# Side-chain preferences of a minibinder against a Gordonvirus helix-turn-helix protein

The target is a helix-turn-helix DNA-binding domain protein from Gordonvirus, and the sequence used here may represent a single domain of it. Its binding site is largely helical, with adjoining loops and a little strand, and presents aromatic and aliphatic side chains alongside basic ones. The binder is a 77-residue miniprotein.

Target sequence: MGKSSPTKLQLKHIPNHKLLAIMHQFQEHSRNDTVHFSVLKLWLCPPIPEKLLLRKLQTLEDKRWIESYGPAGRLYRAVIR

Starting binder sequence: MSAAALRRLVDRVLRRHKRRLPAQVRRKVEDIERSARYAFREARRYLRGLSRAAIERKIRDFFLEYVRDRFPEELAQ

Predicted structure:
């Protein structure tokens, strides 16, 4: 019996705590404690589809775990550790 | 590609596209450039297997997307 390929299914999903950790890493090197969507794309896409990354970020914002700034709303700050 | 070669490529691509920005924007992108240099340094292992041209496109797209999101009205006209 074959096994599912975990790389494709698992790579389309990122746990909230891992995404927050990535955001915090890049915020530490930003003057205003932020991370732009383009940074997250570079690190996560591929394999995560861009639309799913945006949906995940919206979910974290709805939970008040991150904030968004800027005219396009794609400059993020993780407020929960 | 070596870490030094990647850094030189990032600097060259950033300089090329920065020079094409309006002067009012060009003066305000230092933080964006810093973010690109750090992000691509940290992403080096994920860039293995890509052609140099593909890496240049990623740097360009990263920079221009970020700049356009920060300064949309200035870049519109």
């Amino acid at each position: 019996m074959g096994k599912s390929s975990p790389t494709k299914l698992q790579l389309k999903h990122i746990p909230n705590h891992k995404l927050l950790a990535i955001m915090h890493q890049f915020q530490e090197h930003s003057r205003n404690d932020t991370v732009h969507f383009s940074v997250l794309k570079l690190w996560l896409c591929p394999p995560i589809p861009e639309k799913l990354l945006l949906r995940k970020l919206q979910t974290l914002e709805d939970k008040r775990w991150i904030e968004s700034y800027g005219p396009a709303g794609r400059l993020y700050r993780a407020v929960i550790r | 590609m070596s870490a030094a070669a990647l850094r030189r490529l990032v600097d060259r691509v950033l300089r090329r596209h920065k020079r094409r920005l309006p002067a009012q924007v060009r003066r305000k992108v230092e933080d964006i450039e810093r973010s690109a240099r750090y992000a691509f340094r940290e992403a080096r292992r994920y860039l293995r297997g890509l052609s140099r041209a593909a890496i240049e496109r990623k740097i360009r797209d990263f920079f221009l997307e970020y700049v356009r999101d920060r300064f949309p009205e200035e870049l519109a006209q």

In the starting complex, the binder's second helix lies against target Q25, F26, H29, L42 and W43. Its third helix covers target H36, S38 and V39 and reaches K41, A72, R74 and L75.

Every structure and outcome described here is a computational prediction, with no laboratory measurement behind it. Each step makes one or two replacements in the binder and is compared with the baseline, the best design up to that point.

## Around the target's histidines

The first step combines Y46F with D69F and gives a large predicted loss. In the baseline, binder Y46 rests on target W43, while binder D69 hydrogen-bonds to target H36 and lies against A72. The variant cannot be placed reliably on the target. Both replacements remove polar groups, but their effects cannot be separated here.

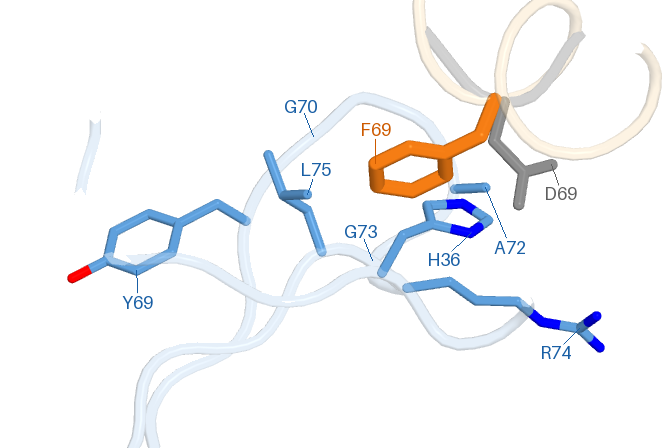
D69F laid onto the earlier pose near target H36, A72 and R74, with the old side chain in gray, the new one in orange and target residues in blue. Here and below, any dashes link polar atoms that lie close in one sampled model; only those that persist from model to model count as bonds in the text.

D69N alone also brings a large predicted loss, and no dependable pose emerges. Asparagine is about the size of aspartate and could still hydrogen-bond to target H36, but it is neutral. The negative charge therefore seems to matter, plausibly because target R74 is close by.

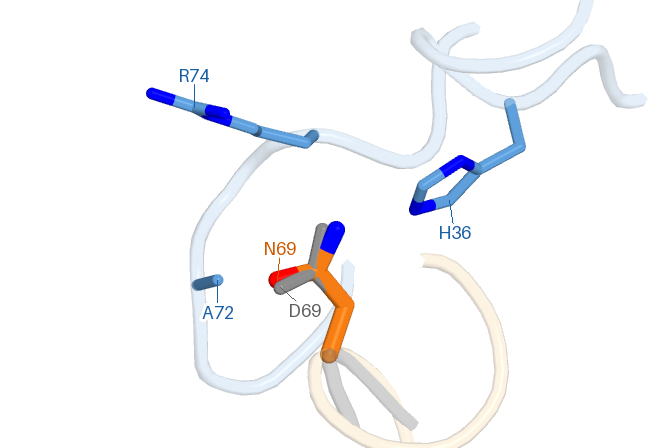
D69N laid onto the earlier pose, with target H36, A72 and R74.

Pairing Y38E with Y66M produces a large predicted loss. Binder Y38 normally hydrogen-bonds to target Q25 and H29 and sets its ring against F26 and H29, while binder Y66 lies on target H36 and L75. The variant's placement is uncertain. Giving up flat aromatic surfaces on both helices is a likely cause, though neither replacement can be singled out.

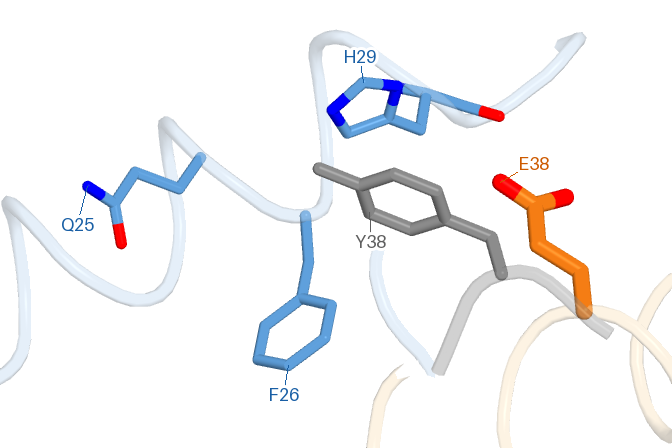
Y38E beside target Q25, F26 and H29.

## The second helix and the patch at target L42 and W43

R27E yields a predicted gain and becomes part of the baseline. Neither arginine nor glutamate at this position in the binder's second helix keeps a consistent contact with the target, so the contacts do not explain the result. An indirect effect of lowering the binder's positive charge is one possibility.

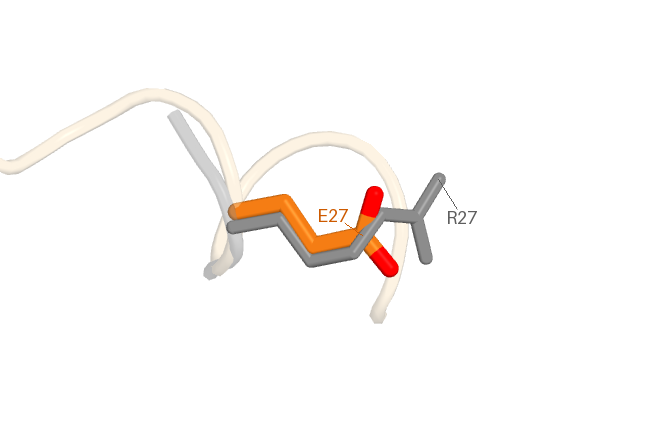
R27E on the binder, with no target residue near enough to be drawn.

Tried alone on this new baseline, Y46F results in a large predicted loss. The tyrosine rests on target W43, whereas the phenylalanine meets Q25, F26 and H29 as well, in a different binding pose. Only a hydroxyl has been removed, which suggests that a polar tip here helps to favor the original arrangement. Wider contact for one residue need not mean a better interface.

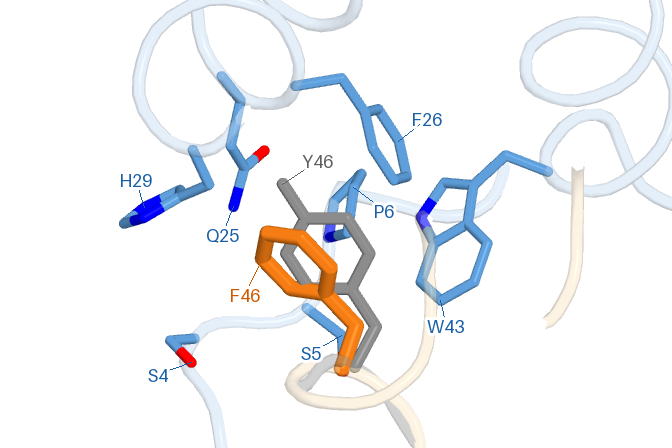
Y46F with the old binder laid onto the new pose, near target Q25, F26, H29 and W43.

A large predicted loss follows F40M. Binder F40 sits against target L42, and with methionine in its place the complex has no well-defined pose. Methionine is hydrophobic too, so the ring's rigidity and breadth may be what this position needs.

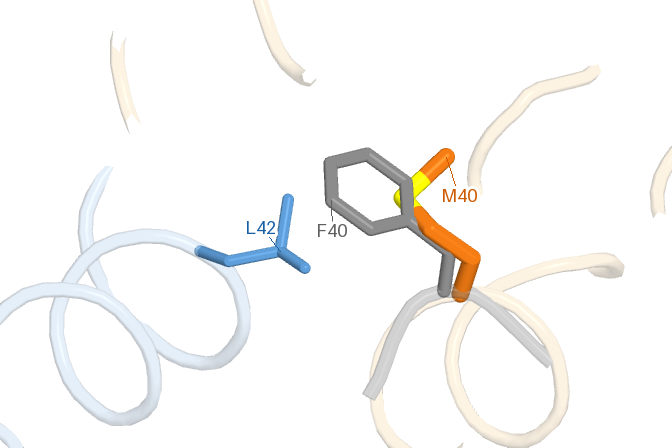
F40M laid onto the earlier pose beside target L42.

For E42Y, the predicted loss is again large. Binder E42 lies against target W43, and the tyrosine does the same, leaving no clear explanation in the contacts. An aromatic residue might seem a natural partner for tryptophan, yet glutamate, which can also pack through its methylene groups, is preferred.

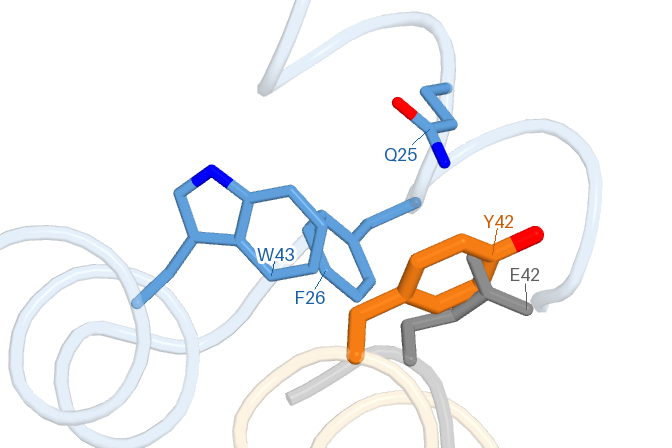
E42Y with target Q25, F26 and W43.

The next step joins E42I to Y66T and incurs a large predicted loss. The baseline contacts of binder E42 with target W43, and of binder Y66 with target H36 and L75, give way to an unresolved arrangement. Both new residues branch close to the backbone and have less reach, so either could fit these helical positions poorly.

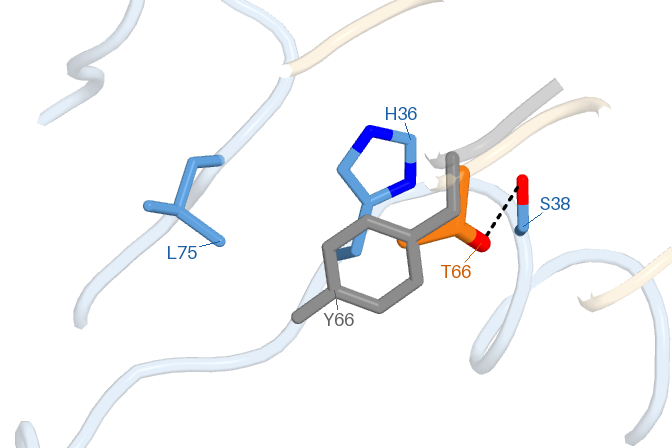
Y66T with target H36, S38 and L75.

## The third helix and the surface around target S38

F62T leads to a large predicted loss. Binder F62 spans target S38, V39 and L42, but threonine reaches only S38, and the pose shifts. The small polar side chain apparently cannot cover the valine and leucine surface that helps to hold the third helix in position.

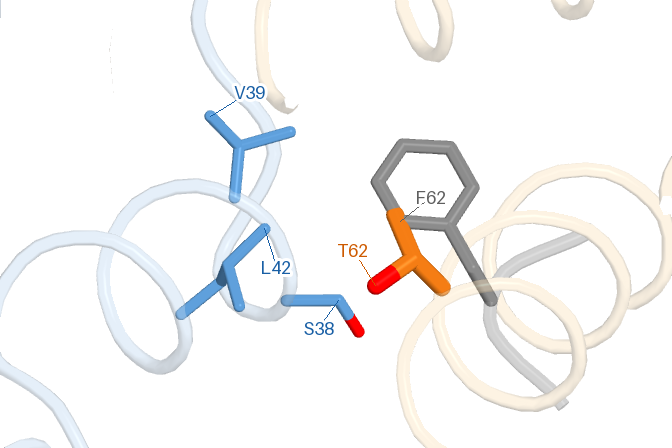
F62T facing target S38, V39 and L42.

Reversing a charge with E65K causes a large predicted loss. In the baseline, binder E65 forms a salt bridge with target K41, although it also lies near the like-charged target E50. The lysine variant has no reliable placement. Any relief near E50 is probably outweighed by turning the attraction to K41 into repulsion.

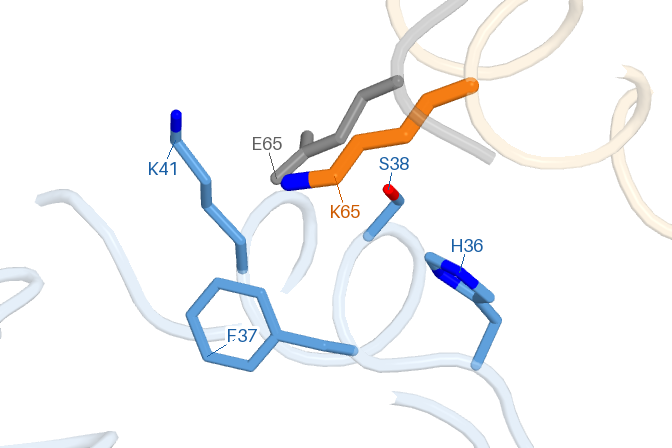
E65K near target H36, F37, S38 and K41.

Together, Y66F and D69S register a large predicted loss. The binder adopts another pose, in which its residue 66 leaves target H36 and L75 for F26, H29 and V39. Binder D69 hydrogen-bonds to target H36 and touches A72 and R74, whereas the serine only grazes target R31. The result agrees with a need for charge at position 69, but the missing tyrosine hydroxyl may also contribute.

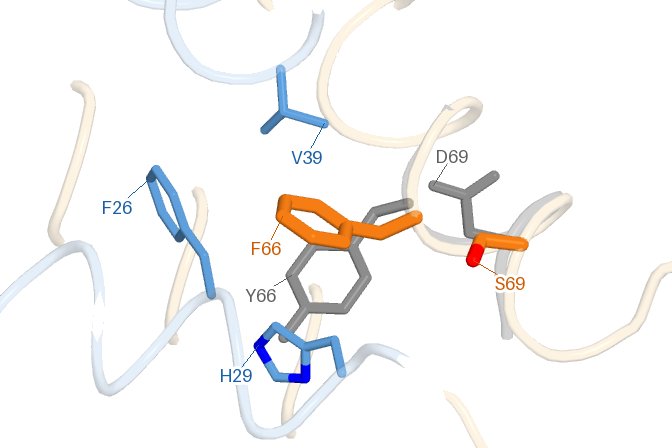
Y66F and D69S with the old binder laid onto the new pose, showing target F26, H29 and V39.

## The binder's tyrosines and their partners

S35I combined with Y46W gives a predicted loss, though a less severe one. Binder S35 just brushes target V39, while the isoleucine lies against target S30. The tryptophan at binder position 46 settles on target P47 instead of W43, and binder D69 loses its contact with target R74. The added bulk may disturb the fit, but the step does not show which replacement is responsible.

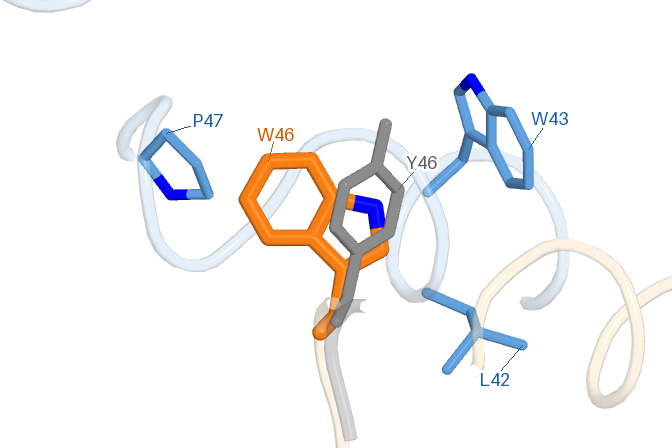
Y46W with target L42, W43 and P47.

With Y66H, the prediction is a large loss. The tyrosine's packing against target H36 and L75 is replaced by no trustworthy pose. Histidine is aromatic but smaller and more polar, and probably covers the leucine less well. This is consistent with the paired steps that placed methionine, threonine or phenylalanine here, none of which keeps both tyrosine's ring and its hydroxyl.

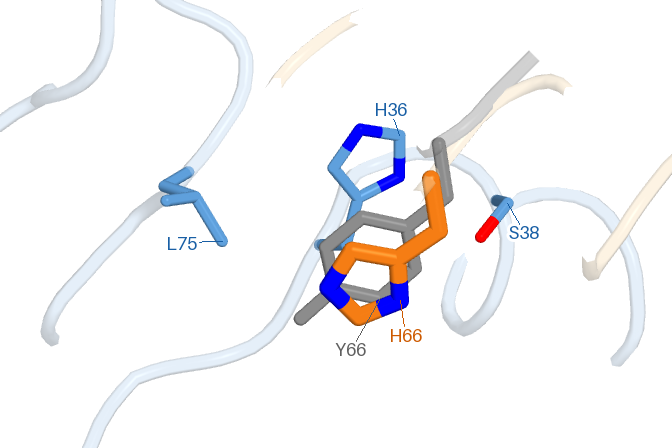
Y66H beside target H36, S38 and L75.

Y38Q likewise carries a large predicted loss, leaving the binder's position uncertain. Glutamine could in principle hydrogen-bond to target Q25 or H29, but it offers no ring to F26 and H29. Read alongside the earlier pair containing Y38E, this suggests that polar groups alone cannot substitute for aromatic packing here.

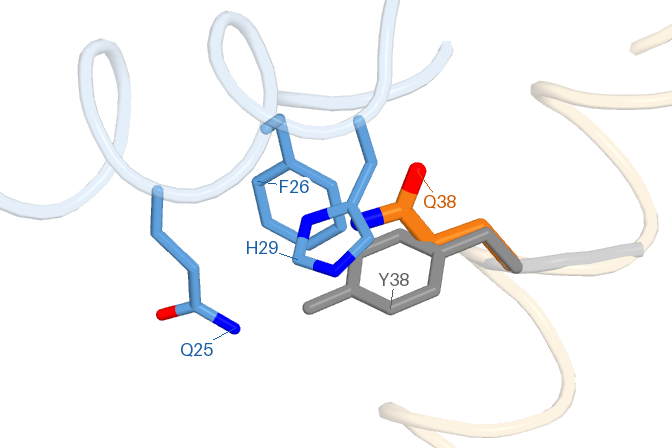
Y38Q laid onto the earlier pose, with target Q25, F26 and H29.

Y46R brings a predicted gain and is carried forward with R27E. Like tyrosine, arginine lies along target W43, and it adds a hydrogen bond to that residue's backbone. A long, flexible side chain ending in hydrogen-bond donors seems able to pack and reach the backbone at once, which neither phenylalanine nor tryptophan is seen to do.

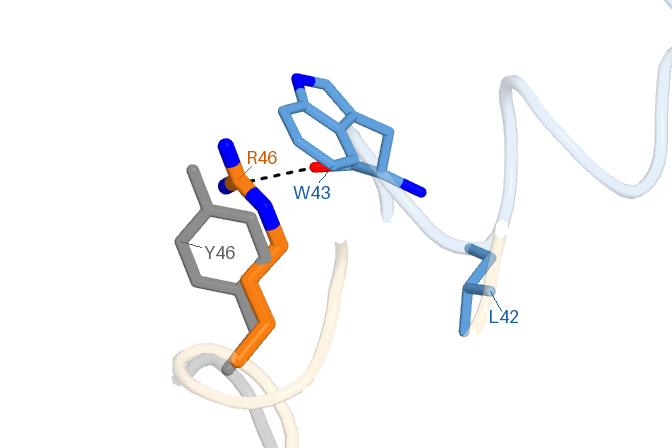
Y46R with target L42 and W43.

## The edge beside the target's P71 loop

Applying E27R and R70Q together gives a predicted gain, and both are kept. Binder residue 27, now arginine again, still has no persistent target contact. Binder R70 lightly touches target P71 and L75, and the glutamine does so too while also skimming G70. Elsewhere, a salt bridge between binder E30 and target R31 disappears. These changes do not readily explain the gain, and neither replacement is tested alone on this baseline. The earlier benefit of glutamate at position 27 may depend on the surrounding sequence.

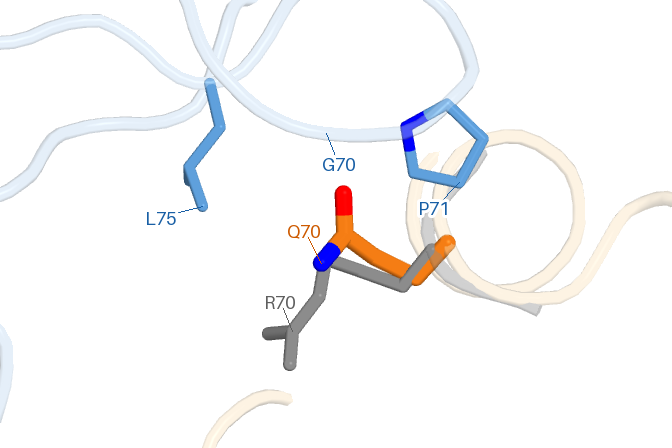
R70Q near target G70, P71 and L75.

## The interface as a whole

The design from this last step ranks highest in the series. It differs from the start only by Y46R and R70Q, shows a large predicted gain over it, and has a confidently modelled interface.

Final binder sequence: MSAAALRRLVDRVLRRHKRRLPAQVRRKVEDIERSARYAFREARRRLRGLSRAAIERKIRDFFLEYVRDQFPEELAQ

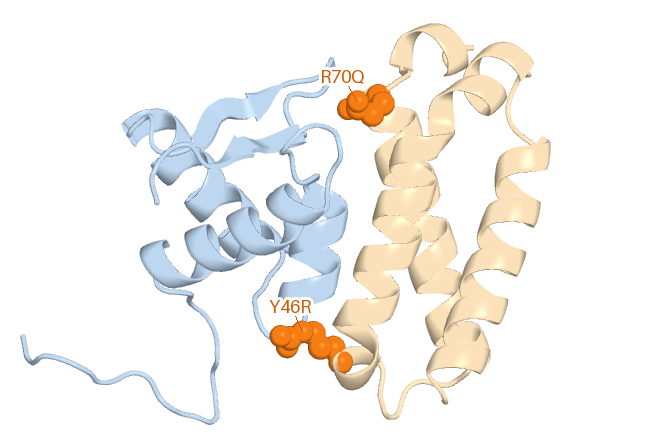
The whole final complex, with the target in pale blue, the binder in pale orange and the side chains that differ from the start as orange spheres.

The predictions favor an interface carried by aromatic residues on both contacting helices. Binder Y38 meets target F26 and H29, binder F40 and F62 cover the hydrophobic surface around target L42, and binder Y66 lies on target H36 and L75. Acidic residues complement this packing, with binder E65 pairing with target K41 and R74, and binder D69 hydrogen-bonding to target H36. Beside target W43, the favored binder residues are glutamate at 42 and arginine at 46. Glutamine is accommodated at binder position 70, although its own contribution is unresolved.

The predictions disfavor smaller or more flexible substitutes at binder positions 38, 40, 62 and 66, a reversed charge at 65, a neutral residue at 69, and tyrosine at 42 or phenylalanine at 46. Even replacements as conservative as D69N and Y46F are costly, so this target appears to favor particular polar groups as well as a matching shape.